User: This site mixes greasy side chains with acidic ones, so a binder has to cover nonpolar surface without stranding charges away from water. The target is a transposon-transfer assisting protein from Bacillota, and the binder is a nanobody.

Target: MDFTGEEKILMMLYSPGDRPGLYQALGEMRGQLEHDEKELRALTDRVMEKLEQMTDEDFDQLDLYPDI

Starting nanobody: DVQLVESGGGLVQPGGSLRLSCAASGFTSRILIMGWFRQAPGKEREFIGAIAVSNGNTYYAVSEKGRFTISRDNSKNTLYLQMNSLRPEDTAVYYCAAPTRILASLSYEEDYDYWGQGTLVTVSS

The predicted pose of the binder on its target:
Amino acid sequence: MDFTGEEKILMMLYSPGDRPGLYQALGEMRGQLEHDEKELRALTDRVMEKLEQMTDEDFDQLDLYPDI
Amino acid sequence: DVQLVESGGGLVQPGGSLRLSCAASGFTSRILIMGWFRQAPGKEREFIGAIAVSNGNTYYAVSEKGRFTISRDNSKNTLYLQMNSLRPEDTAVYYCAAPTRILASLSYEEDYDYWGQGTLVTVSS
């Protein structure tokens, strides 16, 4: 599973260290977005969909540093 | 919308320490990350590091040697840069910055939309 630079940064900003926790944090943030935050909402949806398609073990092996 | 104001700059001797502050005000609820940059005379502005607002995680430029620490006071909406073991080559104008949009990289200044006026740090014997 490949992530873009923007997707990796979003995950870094919200991750508590595990896939279920990140998914929950993103969902909570998504629910608080204002109507005009369409770009952030779309990015969040893409990341959450990718998180659904991977295992906890795959997630734990990700390198989330934005320089990669 | 958002105003950033740096303070704490000044003259310090080599080996000394200095703490810079960046006060954020205005419509800050959409800020996800805040960064520190600096610009030495005759040089391009360079990234120092950044802090995530939601979880407090910090990220530093690869060239950073651990002399600088970024922190944030949630109650005061204030970003800090603690600088230790200062050297003459650290002489620069120091800026805090924040984007209004999603970043593709933490170190690309073009992704940051709000900037403070800067605070001058001079390290001289």

How do they meet?

Reply: All structures and binding effects here are computed, not measured. Numbering runs sequentially along each chain, without an antibody scheme.

In the binder's CDR1, Arg30 forms a salt bridge with target Asp36, while Leu32 and Ile33 touch target Leu40 and Leu13, respectively. CDR2 lies along target Met12 to Tyr14, and CDR3 contributes Ile102 and Leu106. Every edit is made to the template, meaning the best nanobody so far.

User: How does the Arg30 to Leu variant bind compared with the template?

Reply: It is predicted to bind more weakly. Arginine pairs with target Asp36 and rests against target Glu37. Leucine cannot be placed reliably, but losing a positive charge beside these acids is a plausible cost.

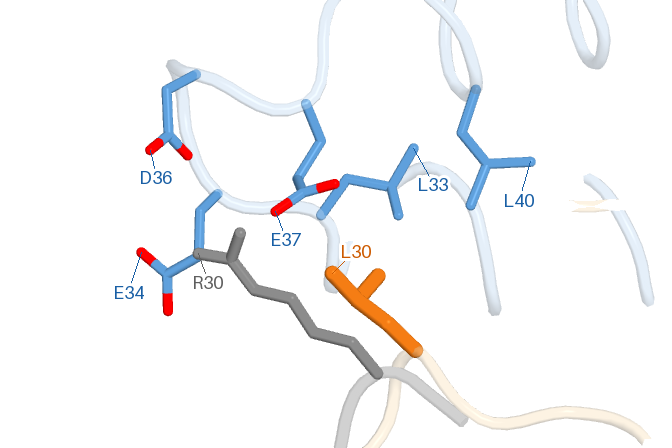
Binder Arg30 to Leu near target Glu34, Asp36 and Glu37, with the old side chain gray, the new one orange and target residues blue. Here and below, any dashes link polar atoms that lie close in one sampled model; the text follows the consensus of the predictions, so the two can differ.

User: Suppose we change Arg30 to Asn and Asn55 to Tyr. Gain, loss or no real change?

Reply: A predicted loss. In the template, Arg30 has its salt bridge and Asn55 hydrogen-bonds to the backbone of target Met12 and Leu13. The variant's arrangement is uncertain, and either the missing charge or the bulky ring could be responsible.

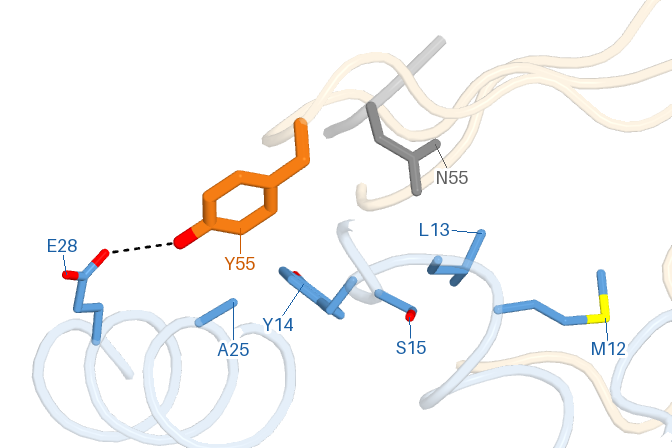
Binder Asn55 to Tyr beside target Met12, Leu13, Tyr14 and Ser15.

User: Which binds more tightly, the template or a variant with Phe27 to Tyr and Leu32 to Asp?

Reply: Neither; the predictions look about equivalent, so the template stays. Binder position 27 makes no lasting contact with either ring. Position 32 trades nonpolar contact with target Leu40 for packing and a hydrogen bond with target Tyr14, which may be an even exchange.

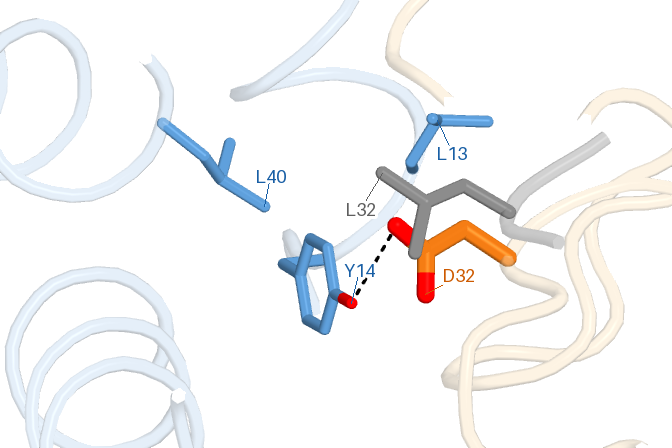
Binder Leu32 to Asp with target Leu13, Tyr14 and Leu40.

User: Do Arg30 to Asn and Ile102 to Val improve complementarity?

Reply: No, predicted binding worsens. Binder Ile102 sits against target Glu6 and Leu43, and valine is one carbon smaller. That may loosen the packing, but the Arg30 charge disappears too, and no dependable model of the complex emerges.

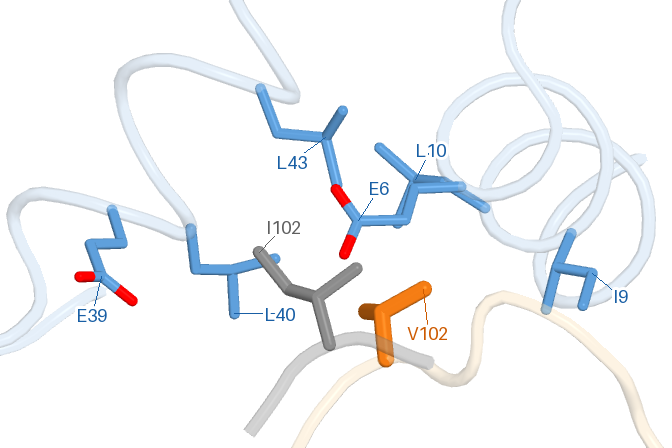
Binder Ile102 to Val among target Glu6, Ile9, Leu10 and Leu43.

User: How does a variant with Ala52 to Arg and Ser54 to Met compare?

Reply: It is expected to bind far more weakly. Binder Ala52 touches target Leu13, while Ser54 hydrogen-bonds to that residue's backbone and contacts target Tyr14. The new contacts are unresolved, though long side chains could crowd a place where CDR2 approaches closely.

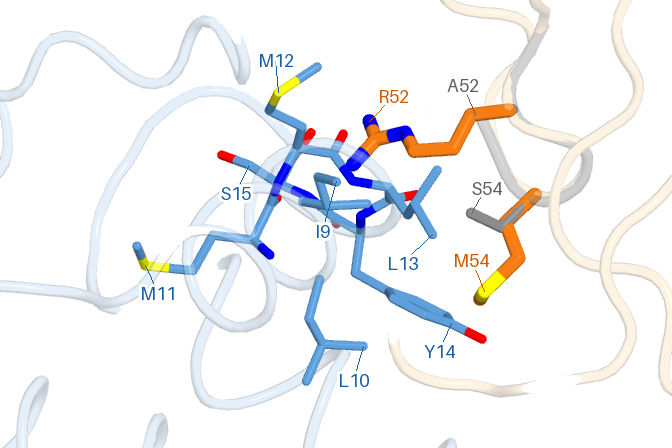
Binder Ala52 to Arg and Ser54 to Met, laid onto the template's pose near target Met12, Leu13 and Tyr14.

User: Say Ile102 to Lys is the only edit. Gain, loss or little difference?

Reply: A loss, as modelled. Lysine might seem a match for target Glu6, but the isoleucine it replaces also meets target Leu43. The variant has no trustworthy placement, so it is only an inference that this partly greasy spot disfavors a charge.

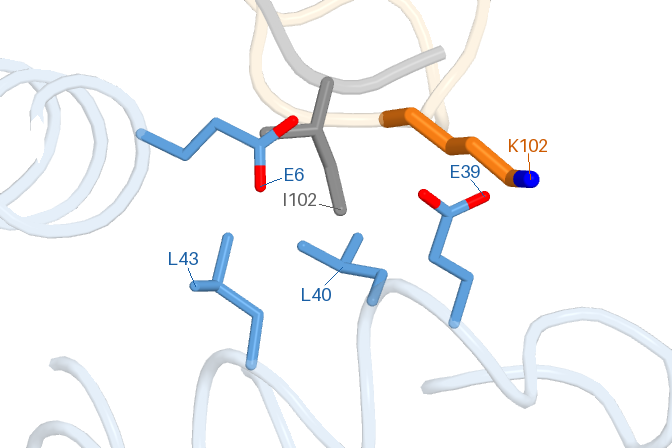
Binder Ile102 to Lys, overlaid on the template's pose near target Glu6, Glu39, Leu40 and Leu43.

User: Take Arg30 to Lys, Ile102 to Leu and Ser105 to Phe. Does the variant or the template bind more tightly?

Reply: The template does, by prediction. The first two edits preserve charge or greasiness but alter the shapes offered to target Asp36 and Leu43. The third adds a large ring where serine only grazes target Ile9. With the geometry unsettled, no single edit can be blamed.

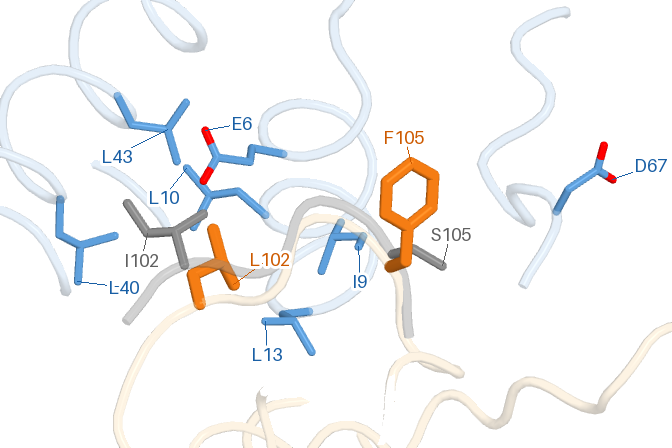
Binder Ile102 to Leu and Ser105 to Phe with target Glu6, Ile9, Leu43 and Asp67.

User: Does Ala52 to Met alone improve the fit?

Reply: No, computed binding worsens. Where methionine would settle is unclear, but alanine's methyl group already reaches target Leu13. Limited room would explain both this result and the earlier one involving arginine here.

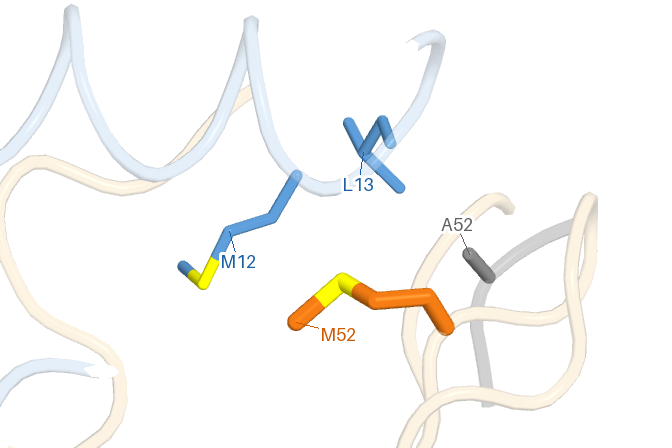
Binder Ala52 to Met beside target Met12 and Leu13.

User: Describe binding with Phe27 to Asn and Ser54 to Ala.

Reply: It is predicted to be tighter, and this variant becomes the template. Binder position 27 still has no steady partner. Ala54 keeps the contact with target Tyr14 while giving up serine's hydrogen bond to the target Leu13 backbone. A methyl may suit that aromatic neighbor better than a hydroxyl, although the two edits are not separated.

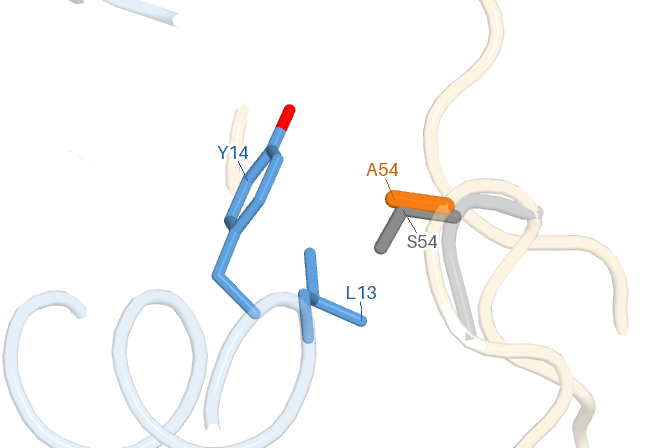
Binder Ser54 to Ala beside target Leu13 and Tyr14.

User: Suppose we introduce Arg30 to Lys and Leu106 to Glu. Gain, loss or no change?

Reply: A large predicted loss. In this template, Arg30 pairs with target Glu34 and Asp36, and Leu106 nestles among target Ile9, Met12 and Ile68. Burying a carboxylate among those nonpolar groups would probably be costly, but the variant's contacts are uncertain and lysine may contribute.

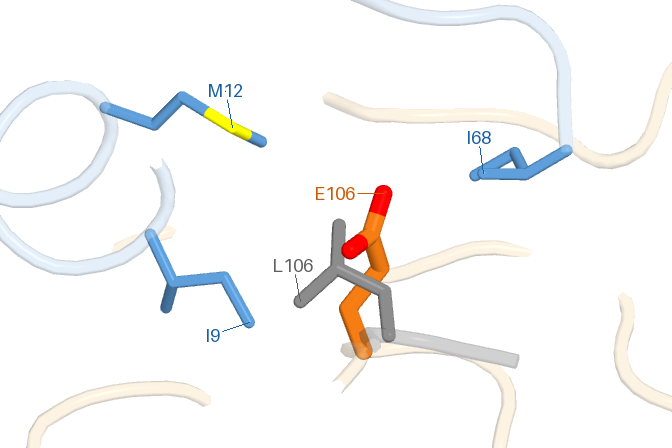
Binder Leu106 to Glu among target Ile9, Met12 and Ile68.

User: Which holds the target better, the template or a variant with Ile102 to Pro and Ala104 to Ser?

Reply: The template, by a wide computed margin. Its Ile102 contacts target Glu6, Ile9, Leu10 and Leu43, whereas Ala104 only brushes the target. Proline could remove packing and bend CDR3, though there is no reliable structure to confirm that.

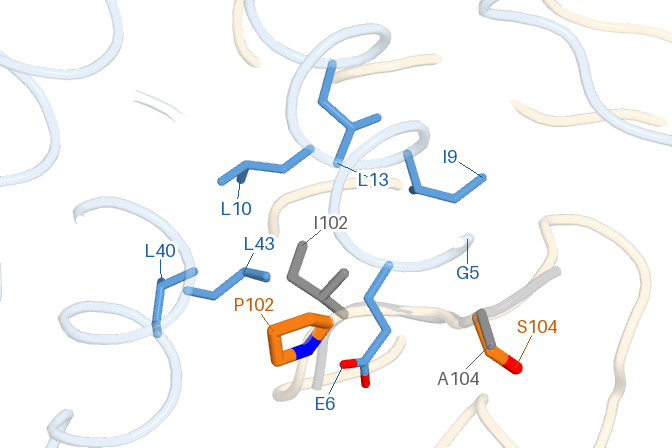
Binder Ile102 to Pro and Ala104 to Ser near target Gly5, Glu6, Ile9, Leu10 and Leu43.

User: Do Tyr59 to Phe, Ile102 to Tyr and Ser107 to Lys make the surfaces more complementary?

Reply: No, modelled binding worsens. Binder Phe59 still touches target Met12 and Tyr65 but lacks the hydroxyl that bonds to the Met12 backbone. Tyr102 exchanges target Ile9 and Leu10 for Leu40, and binder Leu106 loses target Met12. Phe59 and Lys107 both reach target Ile68, apparently without making up the difference.

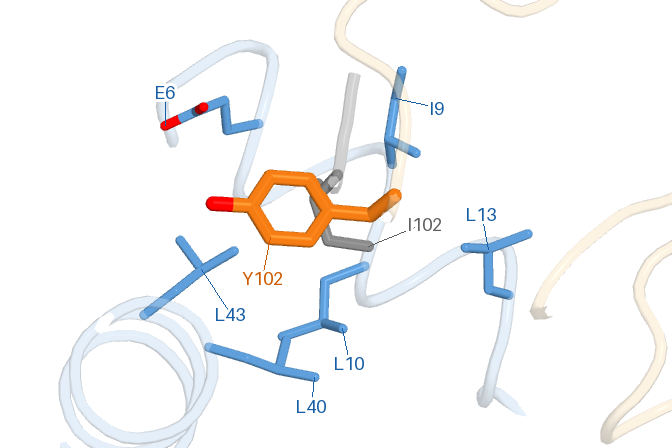
Binder Ile102 to Tyr among target Glu6, Ile9, Leu10, Leu40 and Leu43.

User: How does the variant with Asn27 to Phe and Ala104 to Ser bind?

Reply: More tightly, the prediction says, so it becomes the template. The restored Phe27 has no persistent contact, and Ser104 skims target Gly5, Glu6 and Ile9 just as alanine does. Elsewhere, binder Arg30 leaves target Asp36 for target Leu33 and the Gln32 backbone, and binder Leu32 picks up target Leu40.

The edited residues' contacts do not explain the gain. Still, since Ser104 is tolerated here, proline looks the likelier cause of the loss when those two appear together.

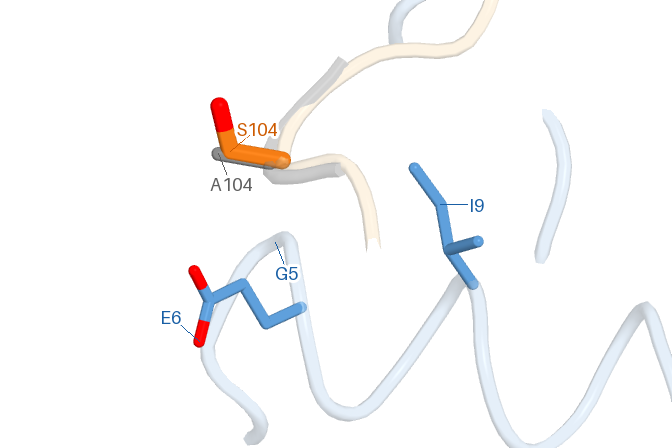
Binder Ala104 to Ser beside target Gly5, Glu6 and Ile9.

User: Say we change Ile33 to Leu. Gain, loss or much the same?

Reply: A large predicted gain, and the edit is carried forward. Both isomers touch target Leu13. Binder Tyr59 adds a hydrogen bond to the target Leu64 backbone, and Arg30 returns to target Glu34 and Asp36, leaving target Gln32 and Leu33. Binder Leu32 loses target Leu40. Moving the side chain's branch point may let the neighboring loops settle more favorably.

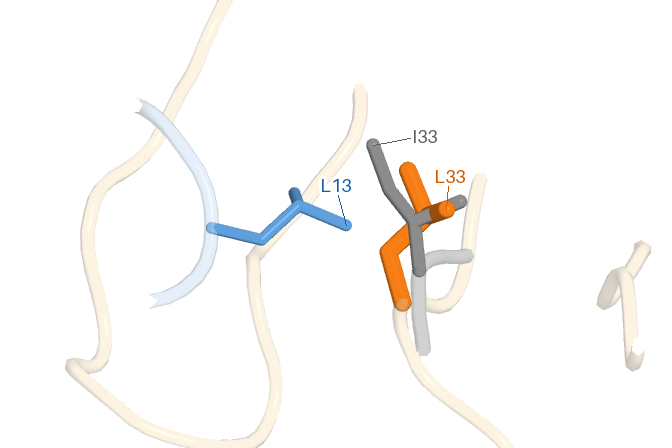
Binder Ile33 to Leu beside target Leu13.

User: Compare the template with a variant carrying Asn57 to Tyr, Pro99 to Ala and Glu109 to Pro. Which binds more tightly?

Reply: The variant is predicted to, and it takes over as template. Binder Tyr57 meets target Tyr65, as asparagine does, perhaps with a broader face. Positions 99 and 109 make no steady contact before or after, but could affect CDR3's shape. Binder Leu106 gains target Met12, while Arg30 loses its salt bridges to target Glu34 and Asp36 and its packing against Glu37. The credit belongs to the three edits as a set.

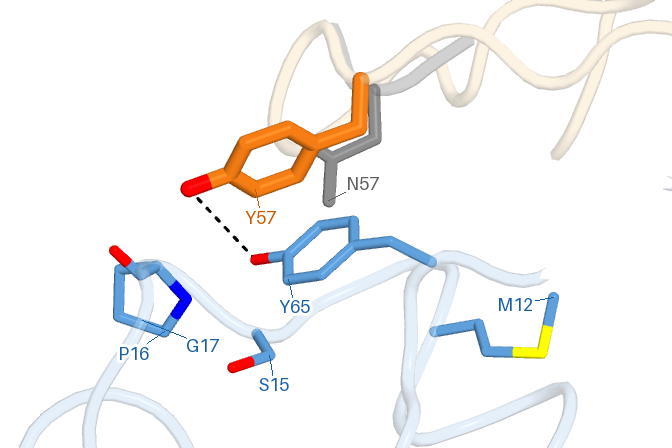
Binder Asn57 to Tyr near target Met12, Ser15, Pro16 and Tyr65.

User: Does Tyr59 to His improve complementarity?

Reply: No, predicted binding worsens greatly. Tyrosine hydrogen-bonds to the backbone of target Met12 and Leu64 and lies against Met12, Tyr65, Pro66 and Ile68. Histidine engages only target Ile68, through packing and a backbone hydrogen bond. Binder framework residues Phe47, Tyr60 and Val62 also lose contacts with target Asp67 or Ile68. The shorter side chain seems unable to bridge the target's helix and tail.

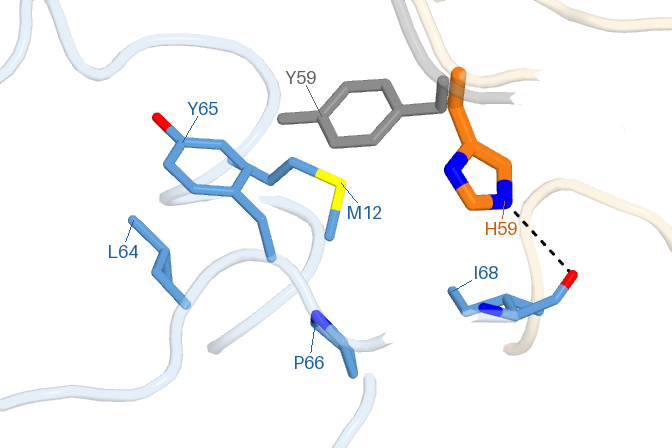
Binder Tyr59 to His among target Met12, Leu64, Tyr65, Pro66 and Ile68.

User: How does binding compare with Leu32 to Ile, Leu33 to Phe and Tyr57 to Phe?

Reply: It is computed to be far weaker, and the binder shifts position. Binder Phe33 makes fuller contact with target Leu13, which leucine only skims in this template. However, position 32 loses its packing with target Tyr14, and Phe57 scarcely reaches target Tyr65.

Binder Ala52 leaves target Leu13, Asn55 swaps its hydrogen bond there for packing, and Arg30 switches from target Glu37 to Asp36. The larger ring at 33 may displace CDR2, but any of the edits could contribute.

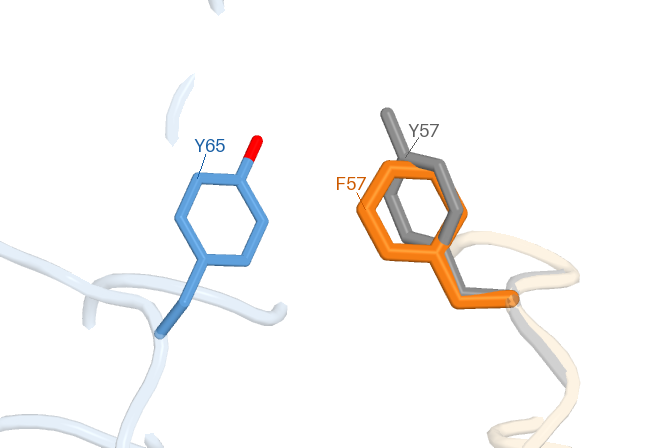
Binder Tyr57 to Phe beside target Tyr65, with the old binder laid onto the new pose.

User: Which design comes out best overall?

Reply: The one carrying Ile33 to Leu, Ser54 to Ala, Asn57 to Tyr, Pro99 to Ala, Ala104 to Ser and Glu109 to Pro. It is predicted to bind far better than the starting nanobody, with a confidently modelled interface.

Final nanobody: DVQLVESGGGLVQPGGSLRLSCAASGFTSRILLMGWFRQAPGKEREFIGAIAVANGYTYYAVSEKGRFTISRDNSKNTLYLQMNSLRPEDTAVYYCAAATRILSSLSYPEDYDYWGQGTLVTVSS

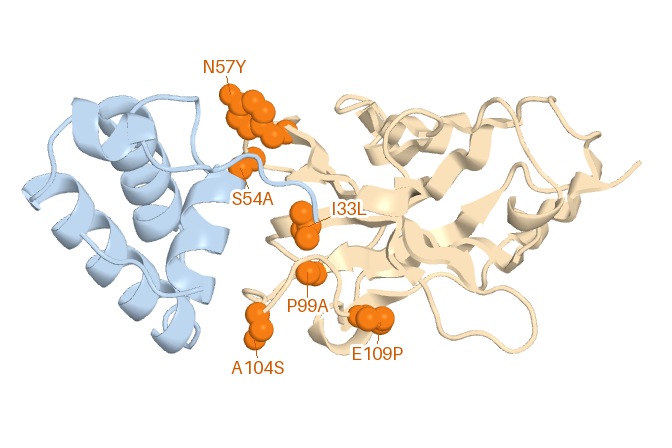
The whole final complex, with the target pale blue, the binder pale orange and side chains that differ from the start as orange spheres.

User: What does this target want from a binder?

Reply: The predictions favor a close-fitting CDR2. That means small residues at binder positions 52 and 54 against target Leu13 and Tyr14, and Asn55 bonding to the backbone of target Met12, Leu13 and Ser15. Binder Tyr59 supplies both a ring and a hydroxyl to link target Met12 with the tail, where binder Tyr57 and the framework add contacts, including a salt bridge from binder Lys65 to target Asp67.

In CDR3, they favor aliphatic side chains: Ile102 against target Glu6, Leu10 and Leu43, and Leu106 against target Ile9, Met12 and Ile68. In CDR1, they prefer leucine at 33 and arginine at 30, near the target's acidic stretch, although arginine's partners vary.

Single edits argue against leucine at binder position 30, bulk at 52, histidine at 59 and lysine at 102. Combined edits add less certain warnings against phenylalanine at 33, proline at 102 and an acid at 106.